# Nanobody variants against a PqqD family protein

The target is a PqqD family protein from Alphaproteobacteria, possibly a single domain of it.

Target sequence: MALSRISEVVRRPHPLEAAVGDTQVLLDAEQGLYFGLNAVAAGIWRRLEQPLRVDDLCRMLGAEYAAAPARIEEDVLAFLTRLEAQNLIEIRA

The site is mostly helical. Val40, Ile44, Val76 and Phe79 form a hydrophobic surface bordered by Tyr65 and the charged Arg71, Asp75 and Arg82, with Asn38 and Ala67 in nearby loops.

The binder is a nanobody, numbered sequentially along its chain.

Starting sequence: QVQLVESGGGLVQAEGSLRLSCLVSGDTFFAPYMGWYRQAPGKQREFVARISLLGIIDYADSVRGRFTISKDNSKKTLYLQMGSLQPEDTAVYYCRLDDYGDYWGQGTQVTVSS

The two are predicted to dock like this:
């Protein structure tokens, strides 16, 4: 399923999580992989405990950071695509 | 007002290493999209590396595997670790903040001798 502005995403429950300051590390013990998330990405990960639409996520980031809306959307879609490819999130609609 | 100050350039032998730093200062350090560009004499400025708000990193093909971009938010500093340097890497290297404003540093000269 292709990710888009109207997609709803939610994190999968299997990765182990560890906070390192304001950052986060995710560990997929079955795959033996870990992912470092910077402070902004860690914040997104925490919000994905509940289903969240991509456009709502972009709006929240746009309100918080001085960046062009199209740039934020491009970055968010790229980030979420990486998470989905690593089986860390689920796309629902 | 945002200011970008590069440092760490200099003269280095081929196969050597340098680490460039870009200190971001001013009213706010809110640099969601930052990167490095370079310009050799007589050539157009070209992309080297960038790191996005969410930590997505892109490199130019010519430097992939040899250069590493990183950011330290506590120090408000962007880094470029340059390894396996070659004479064709000789250029003025610029730090860029690519956001609502288009901000550039003054540049730092990197010269790689054979």
């Amino acid at each position: 399923m292709a990710l888009s502005r109207i997609s709803e995403v939610v994190r999968r429950p299997h990765p182990l999580e560890a906070a390192v300051g304001d950052t986060q590390v995710l560990l997929d013990a079955e795959q033996g992989l870990y992912f470092g998330l910077n402070a902004v990405a860690a914040g997104i990960w925490r919000r994905l405990e509940q289903p969240l639409r991509v456009d709502d996520l972009c709006r929240m980031l746009g309100a918080e950071y001085a960046a062009a809306p199209a740039r934020i959307e491009e970055d968010v879609l790229a980030f979420l695509t990486r998470l989905e490819a690593q089986n860390l999130i689920e796309i629902r609609a | 007002q945002v200011q970008l100050v590069e440092s760490g350039g200099g003269l280095v032998q081929a196969e050597g290493s340098l680490r460039l730093s870009c200190l971001v200062s001013g009213d706010t350090f809110f640099a969601p999209y930052m990167g490095w560009y370079r310009q050799a004499p007589g050539k157009q400025r070209e992309f080297v590396a960038r790191i996005s708000l969410l930590g997505i990193i892109d490199y130019a093909d010519s430097v992939r595997g040899r250069f590493t971009i990183s950011k330290d938010n506590s120090k408000k500093t962007l880094y470029l670790q340059m390894g396996s340097l070659q004479p064709e890497d000789t250029a003025v290297y610029y730090c860029r903040l690519d956001d609502y404003g288009d901000y550039w540093g003054q540049g730092t000269q990197v010269t790689v001798s054979s």

All structures and outcomes here are computed, and none is backed by experiment. Each variant modifies the running best, initially this starting design. Substitutions are always in the binder.

## 1. Leu53→Trp/Asp99→Gly

Leu53 in CDR2 packs on target Val40 and Tyr65, and its backbone hydrogen-bonds to Asn38 and Asp75. Asp99 in CDR3 rests on target Ala67. I'd call this pair a predicted loser for binding. The variant has no reliable pose, so contacts cannot explain the loss.

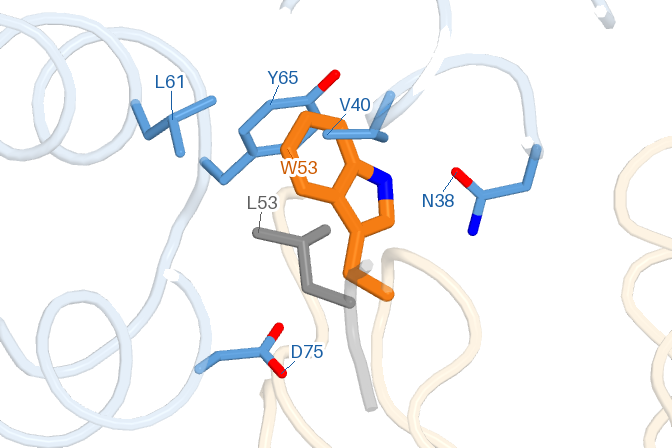
Leu53→Trp overlaid on the earlier pose near target Val40, Tyr65 and Asp75, with the old side chain gray, the new one orange and target residues blue. These views use one predicted model apiece and draw its polar contacts as dashes; the text counts only contacts that most of the models share.

## 2. Pro32→Gln/Met34→Glu/Leu53→Trp

Pro32 in CDR1 touches target Ala67, Met34 has no steady contact, and Leu53 lies on Val40 and Tyr65. The model says these substitutions weaken the interface. Docking is uncertain. Position 34 usually faces a nanobody's core, where a charge could be costly.

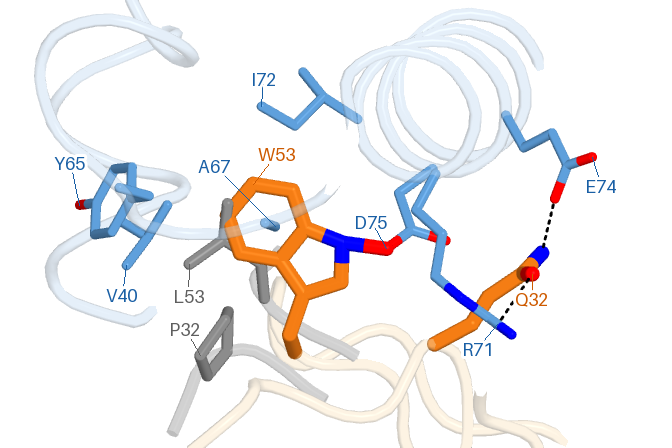
Leu53→Trp and Pro32→Gln near target Tyr65, Arg71 and Asp75.

## 3. Leu53→Lys/Asp98→Tyr/Tyr100→Phe

Alongside the Leu53 change, Asp98 only grazes target Arg71, while Tyr100 lies along Ala66, Ala67 and Ala68 and hydrogen-bonds to the Ala67 backbone. The variant's predicted grip loosens. No dependable pose emerges, but lysine may be a poor match for the nonpolar surface around target Val40.

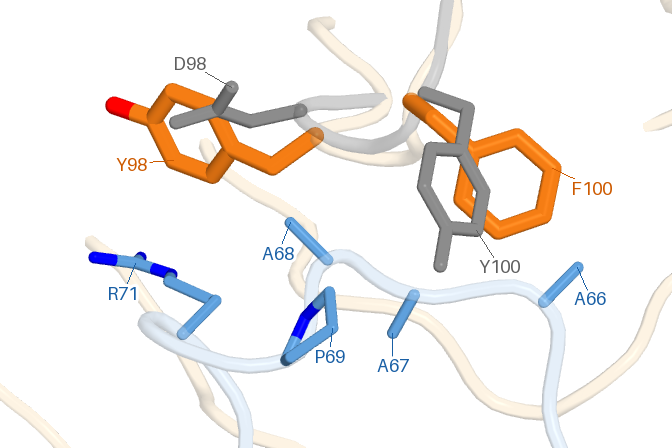
Tyr100→Phe and Asp98→Tyr overlaid on the earlier pose near target Ala67 and Arg71.

## 4. Phe30→Glu/Leu53→Gln

Phe30 in CDR1 packs on target Ala66, and Leu53 on Val40 and Tyr65. Modelled binding probably deteriorates. The new contacts are unresolved, though making two hydrophobic side chains polar plausibly raises the cost of burying them.

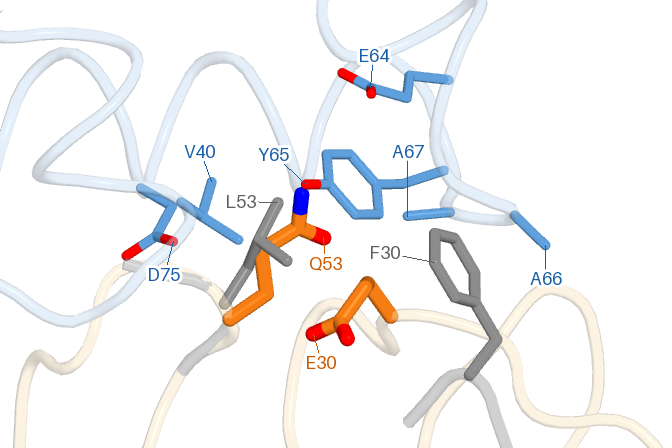
Leu53→Gln and Phe30→Glu overlaid on the earlier pose near target Val40, Tyr65 and Ala66.

## 5. Ser52→Arg/Ile56→Met

In CDR2, Ser52 hydrogen-bonds to target Asp75, and Ile56 packs on Phe79 and Arg82. Compared with the running best, the pair produces tighter predicted binding and is carried forward.

Arg52 forms a salt bridge with target Asp75, and Met56 adds Asp75 and Ala78 to the isoleucine's contacts. Binder Tyr33 trades its hydrogen bond to the Arg71 backbone for one to Asp75, while Leu54 loses its hold on Asp75. Charge pairing and methionine's flexible reach along the helix may both help, but their shares cannot be separated.

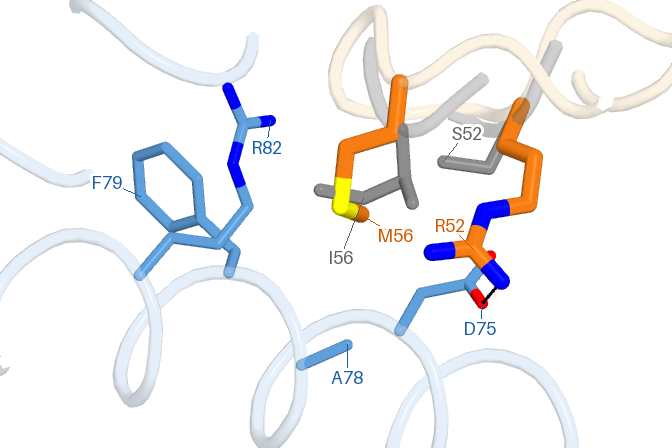
Ile56→Met and Ser52→Arg near target Asp75, Ala78, Phe79 and Arg82.

## 6. Pro32→Val/Tyr33→Trp

Pro32 sits on target Ala67. Tyr33 packs on Arg71 and Asp75 and hydrogen-bonds to the latter. I'd expect this variant to be a loser for binding. Its placement is unclear, but tryptophan lacks the hydroxyl that probably suits target Asp75.

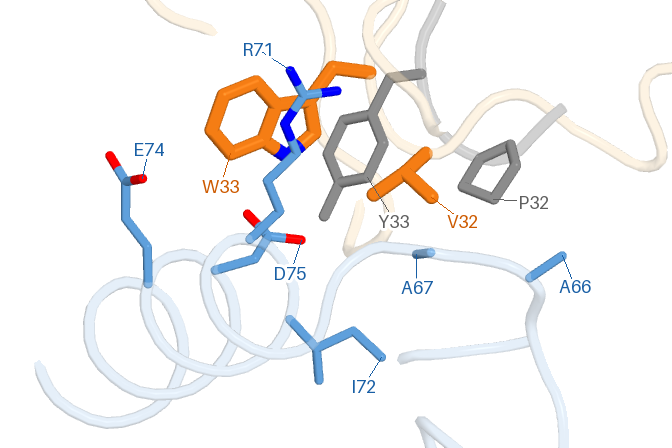
Tyr33→Trp and Pro32→Val near target Ala67, Arg71 and Asp75.

## 7. Pro32→Leu/Leu53→Met

Pro32 contacts target Ala67. Leu53 packs on Val40 and Tyr65, its backbone now bonding only to Asn38. The model says the interface weakens. Both replacements are nonpolar, and without a trustworthy pose the cause stays open.

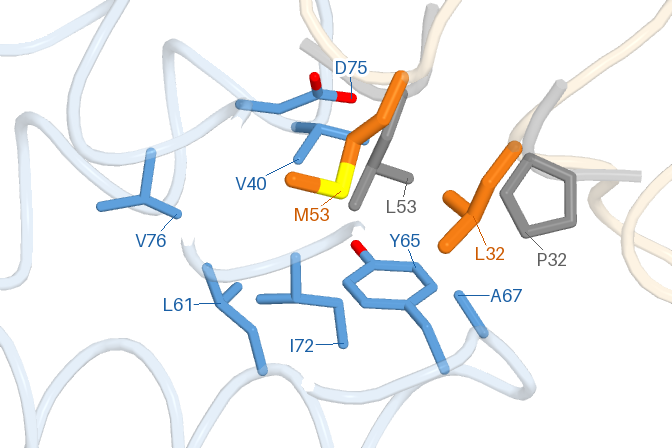
Leu53→Met and Pro32→Leu near target Val40, Tyr65 and Ala67.

## 8. Leu53→Met/Met56→Lys/Asp99→Leu

Leu53 covers target Val40 and Tyr65, and Met56 spans Asp75, Ala78, Phe79 and Arg82. In the running best, Asp99 forms a salt bridge with target Arg71. The predicted grip loosens sharply. No pose is convincing. Lys56 would bring a positive charge toward target Phe79 and Arg82, a possible contributor.

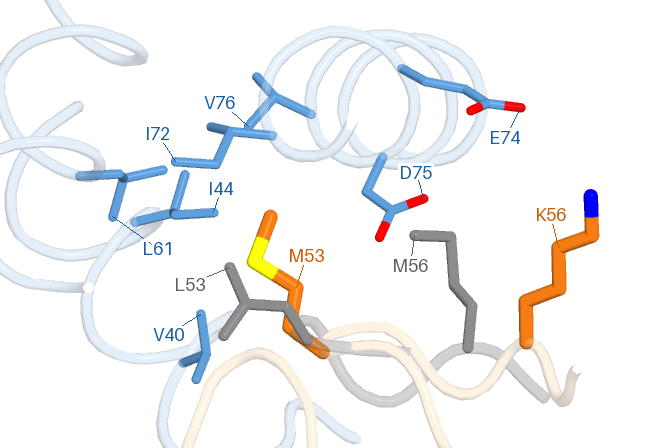
Leu53→Met and Met56→Lys near target Val40, Ile72 and Asp75.

## 9. Leu53→Phe/Leu54→Phe

Leu53 rests on target Val40 and Tyr65, while Leu54 nestles among Val40, Ala41, Ile44, Val76 and Phe79. Binding probably deteriorates, according to the prediction. The geometry is unresolved, but the pocket around Leu54 may be too tight for a ring.

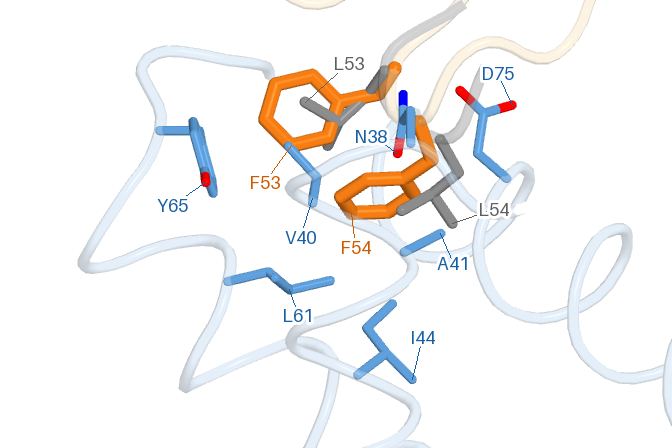
Leu54→Phe and Leu53→Phe overlaid on the earlier pose near target Val40, Ile44 and Tyr65.

## 10. Arg50→Tyr/Leu54→Ile

Arg50 in CDR2 lies close to the like-charged target Arg71, and Leu54 fills the hydrophobic pocket. Against the running best, the pair produces looser computed binding. It yields no firm pose. Any relief of repulsion may be outweighed by isoleucine's different branching, or by losing Arg50 itself.

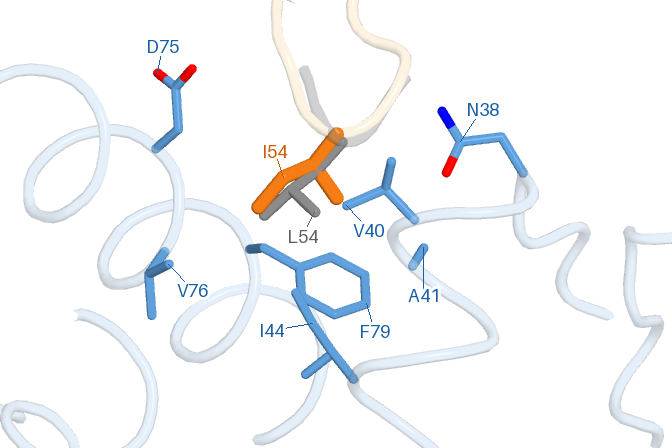
Leu54→Ile near target Val40, Ile44, Val76 and Phe79.

## 11. Tyr33→Pro/Leu53→Phe/Leu54→His

Tyr33 bonds to target Asp75, and the two leucines cover the surface around Val40. I'd call this trio a heavy loser for predicted binding. The model cannot place it reliably. Proline may distort CDR1, and histidine would put a polar ring into a nonpolar pocket.

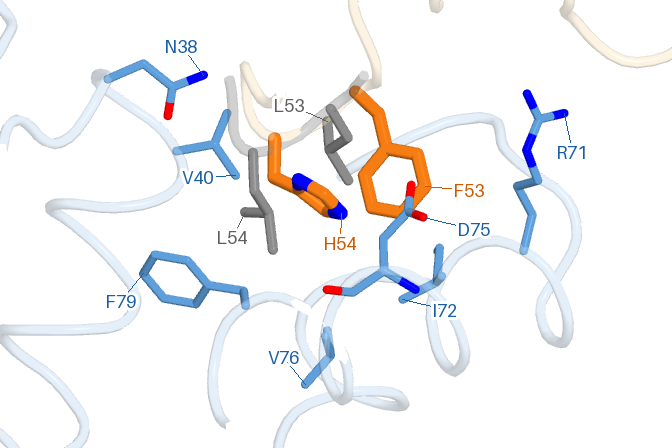
Leu54→His and Leu53→Phe overlaid on the earlier pose near target Val40, Val76 and Phe79.

## 12. Leu53→Met/Met56→Ile

Leu53 touches target Val40 and Tyr65. Met56, here returned to its starting identity, reaches from Asp75 to Arg82. The model says this weakens the interface, and it offers no settled pose. Isoleucine may give up the extra reach, but Met53 appears only in losing variants and could equally be responsible.

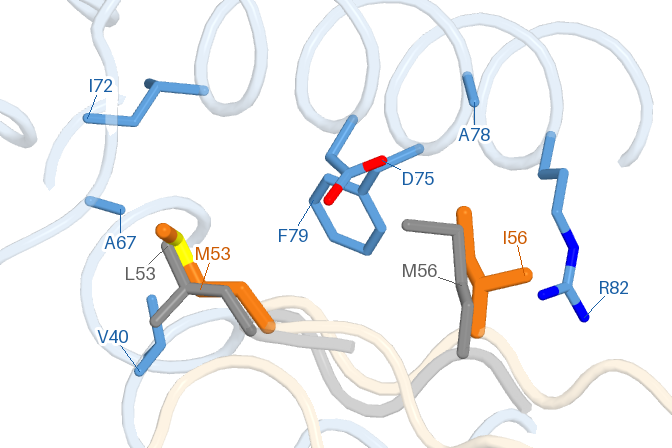
Leu53→Met and Met56→Ile near target Val40, Ala78 and Phe79.

## 13. Tyr33→Ile/Met56→Pro

Tyr33 lies against target Arg71 and Asp75, and Met56 runs along the same helix to Arg82. The modelled grip loosens. Contacts are uncertain, though isoleucine cannot replace the tyrosine's side-chain hydrogen bond and proline may bend CDR2.

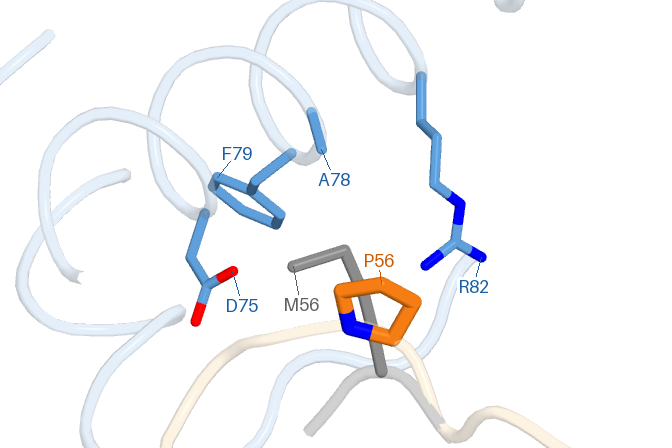
Met56→Pro overlaid on the earlier pose near target Ala78, Phe79 and Arg82.

## 14. Leu54→Tyr/Asp99→Glu

Leu54 occupies the pocket between target Val40 and Phe79, and Asp99 pairs with Arg71. Predicted binding probably deteriorates, and by a large margin. There is no credible pose. Glutamate preserves the charge, so the bulky tyrosine is the likelier cause, consistent with the other losses involving position 54.

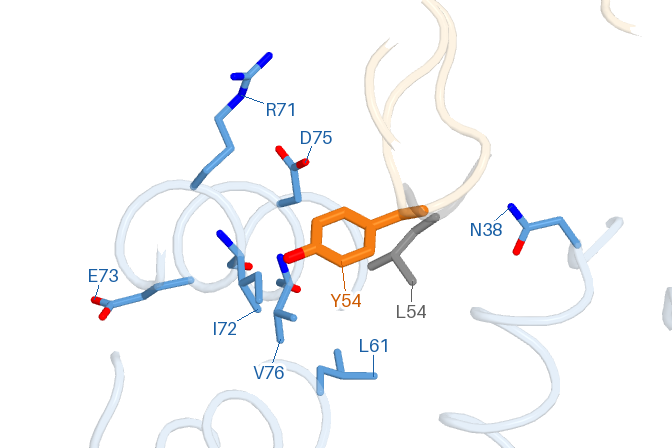
Leu54→Tyr overlaid on the earlier pose near target Ile72, Asp75 and Val76.

## 15. Pro32→Lys/Tyr33→Phe/Leu53→Arg

Pro32 touches target Ala67, Tyr33 bonds to Asp75, and Leu53 packs on Val40 and Tyr65. Relative to the running best, these substitutions produce far looser predicted binding. The arrangement is unresolved. Losing the hydroxyl and adding positive charges near target Arg71 could both hurt.

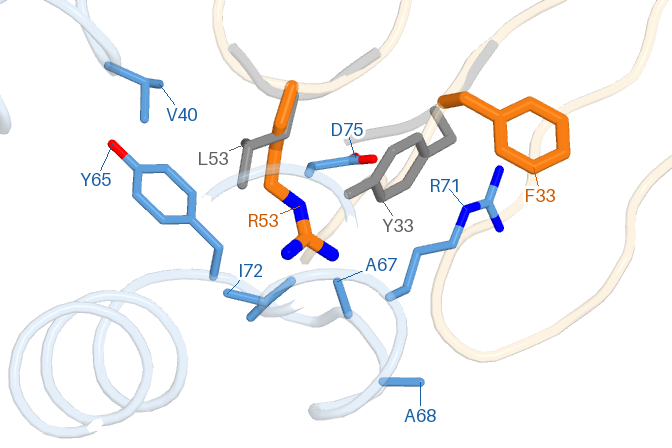
Leu53→Arg and Tyr33→Phe overlaid on the earlier pose near target Tyr65, Arg71 and Asp75.

## 16. Pro32→Ala/Arg52→His/Leu53→Pro

Pro32 rests on target Ala67, Arg52 pairs with Asp75, and the Leu53 backbone bonds to Asn38. I'd call this set a major loser in the prediction. No pose is well supported. Proline has no backbone NH and restricts the loop, so it may disturb how CDR2 meets the target.

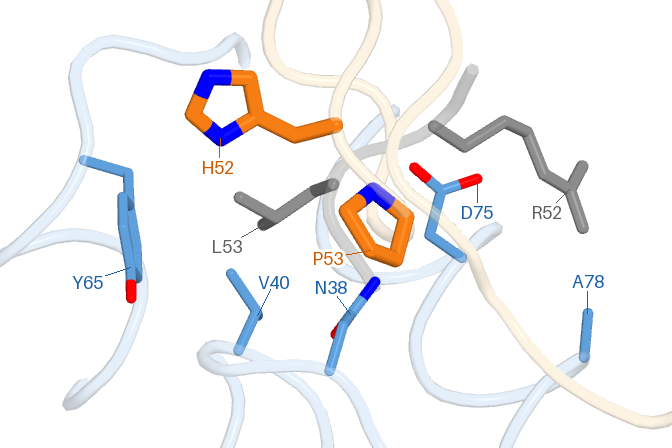
Leu53→Pro and Arg52→His near target Asn38, Val40 and Asp75.

## 17. Asp99→Gly/Tyr100→Ser

Asp99 holds its salt bridge to target Arg71, while Tyr100 no longer makes a steady contact. The model says these substitutions strengthen the interface, and both enter the running best.

Gly99 only brushes target Ala66, but Ser100 forms a backbone-to-backbone hydrogen bond with it. Binder Phe30 gains packing on Tyr65, and Leu54 regains Asp75. Smaller CDR3 side chains may let the loops settle closer, offsetting the lost salt bridge. Gly99 also appears in variant 1, which loses, so its value may depend on its partners.

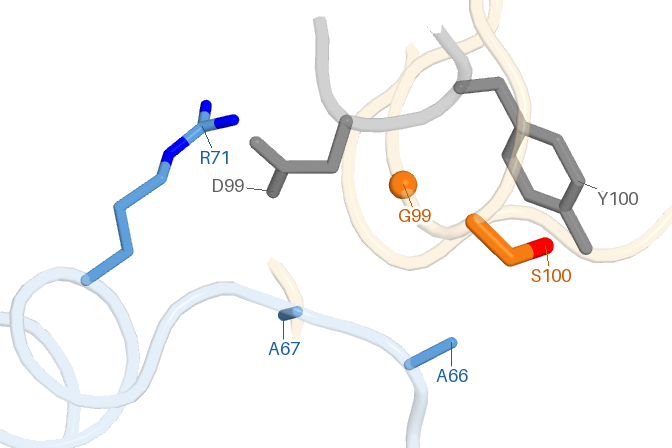
Asp99→Gly and Tyr100→Ser near target Ala66, Ala67 and Arg71.

## 18. Tyr33→Asp/Arg52→Ile

Both old residues engage target Asp75, Tyr33 by a hydrogen bond and Arg52 by a salt bridge. The computed grip loosens greatly. The pose is uncertain, but target Asp75 would lose both partners and face a like charge, a plausible explanation.

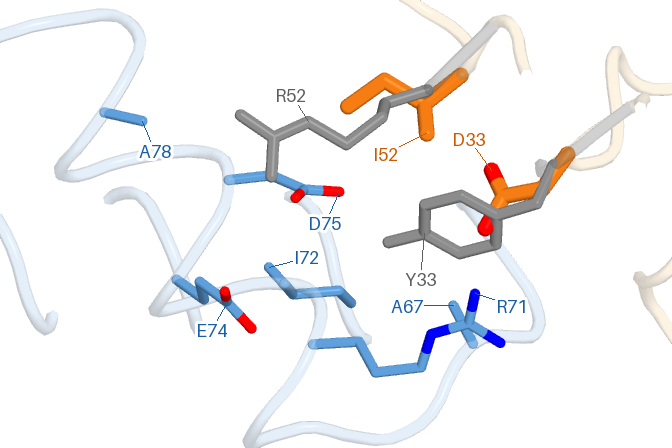
Tyr33→Asp and Arg52→Ile overlaid on the earlier pose near target Arg71 and Asp75.

## 19. Pro32→Gln/Arg52→Ser/Leu53→Trp

Pro32 packs on target Ala67, Arg52 pairs with Asp75, and Leu53 lies on Val40 and Tyr65. Predicted binding probably improves, and all three substitutions are kept.

The pose shifts. Trp53 retains the backbone bond to target Asn38, packs on Val40, Leu61, Tyr65 and Ile72, and hydrogen-bonds to Asp75. Gln32 bonds to Asp75 and to Arg71, including its backbone. Ser52 merely grazes Asn38, so these new bonds may stand in for the salt bridge.

Binder Phe30 gains target Ala67 and Ile72, and the Gly99 backbone bonds to Arg71. Binder Arg50 is no longer close to Arg71, Tyr33 stops packing on it, and Leu54 leaves Ala41.

Gln32, Ser52 and Trp53 also occur together in variant 2, which loses. The difference may lie in that variant's Glu34, or in the Met56, Gly99 and Ser100 present here.

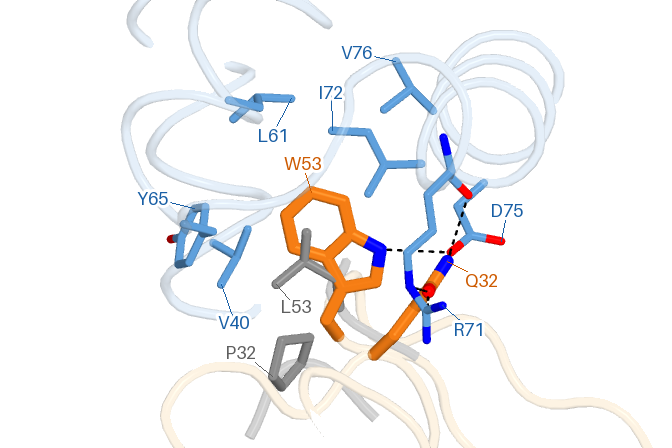
Leu53→Trp and Pro32→Gln near target Leu61, Tyr65, Arg71, Ile72 and Asp75.

## The resulting design

Variant 19 is the overall best, carrying Pro32→Gln/Leu53→Trp/Ile56→Met/Asp99→Gly/Tyr100→Ser relative to the start. Its predicted binding is far better than the starting design's, with moderate confidence in the interface.

Final sequence: QVQLVESGGGLVQAEGSLRLSCLVSGDTFFAQYMGWYRQAPGKQREFVARISWLGMIDYADSVRGRFTISKDNSKKTLYLQMGSLQPEDTAVYYCRLDGSGDYWGQGTQVTVSS

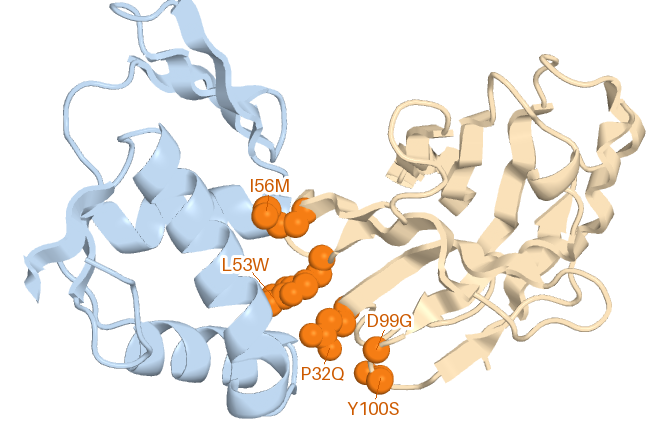
The final complex, with the target pale blue, the binder pale orange and side chains that differ from the start as orange spheres.

## What this target wants from a binder

The predictions favor hydrophobic coverage from CDR2. Binder Leu54 fits among target Val40, Val76 and Phe79, and a flexible Met56 covers Ala78, Phe79 and Arg82. In the final context, Trp53 offers a broad ring to Val40, Leu61, Tyr65 and Ile72, with Phe30 packing alongside.

They also favor polar partners for the target's charges. Target Asp75 takes hydrogen bonds from Gln32, Tyr33 and Trp53. Target Arg71 pairs with Asp98 and bonds to Gln32 and the Gly99 backbone. Small residues at 99 and 100 appear to suit this arrangement.

The predictions disfavor replacing Tyr33 or Leu54, placing charge at 34, 53 or 56, and introducing proline into the contact loops. Because every variant combines substitutions, these preferences are inferences, and a residue that loses in one combination can succeed in another.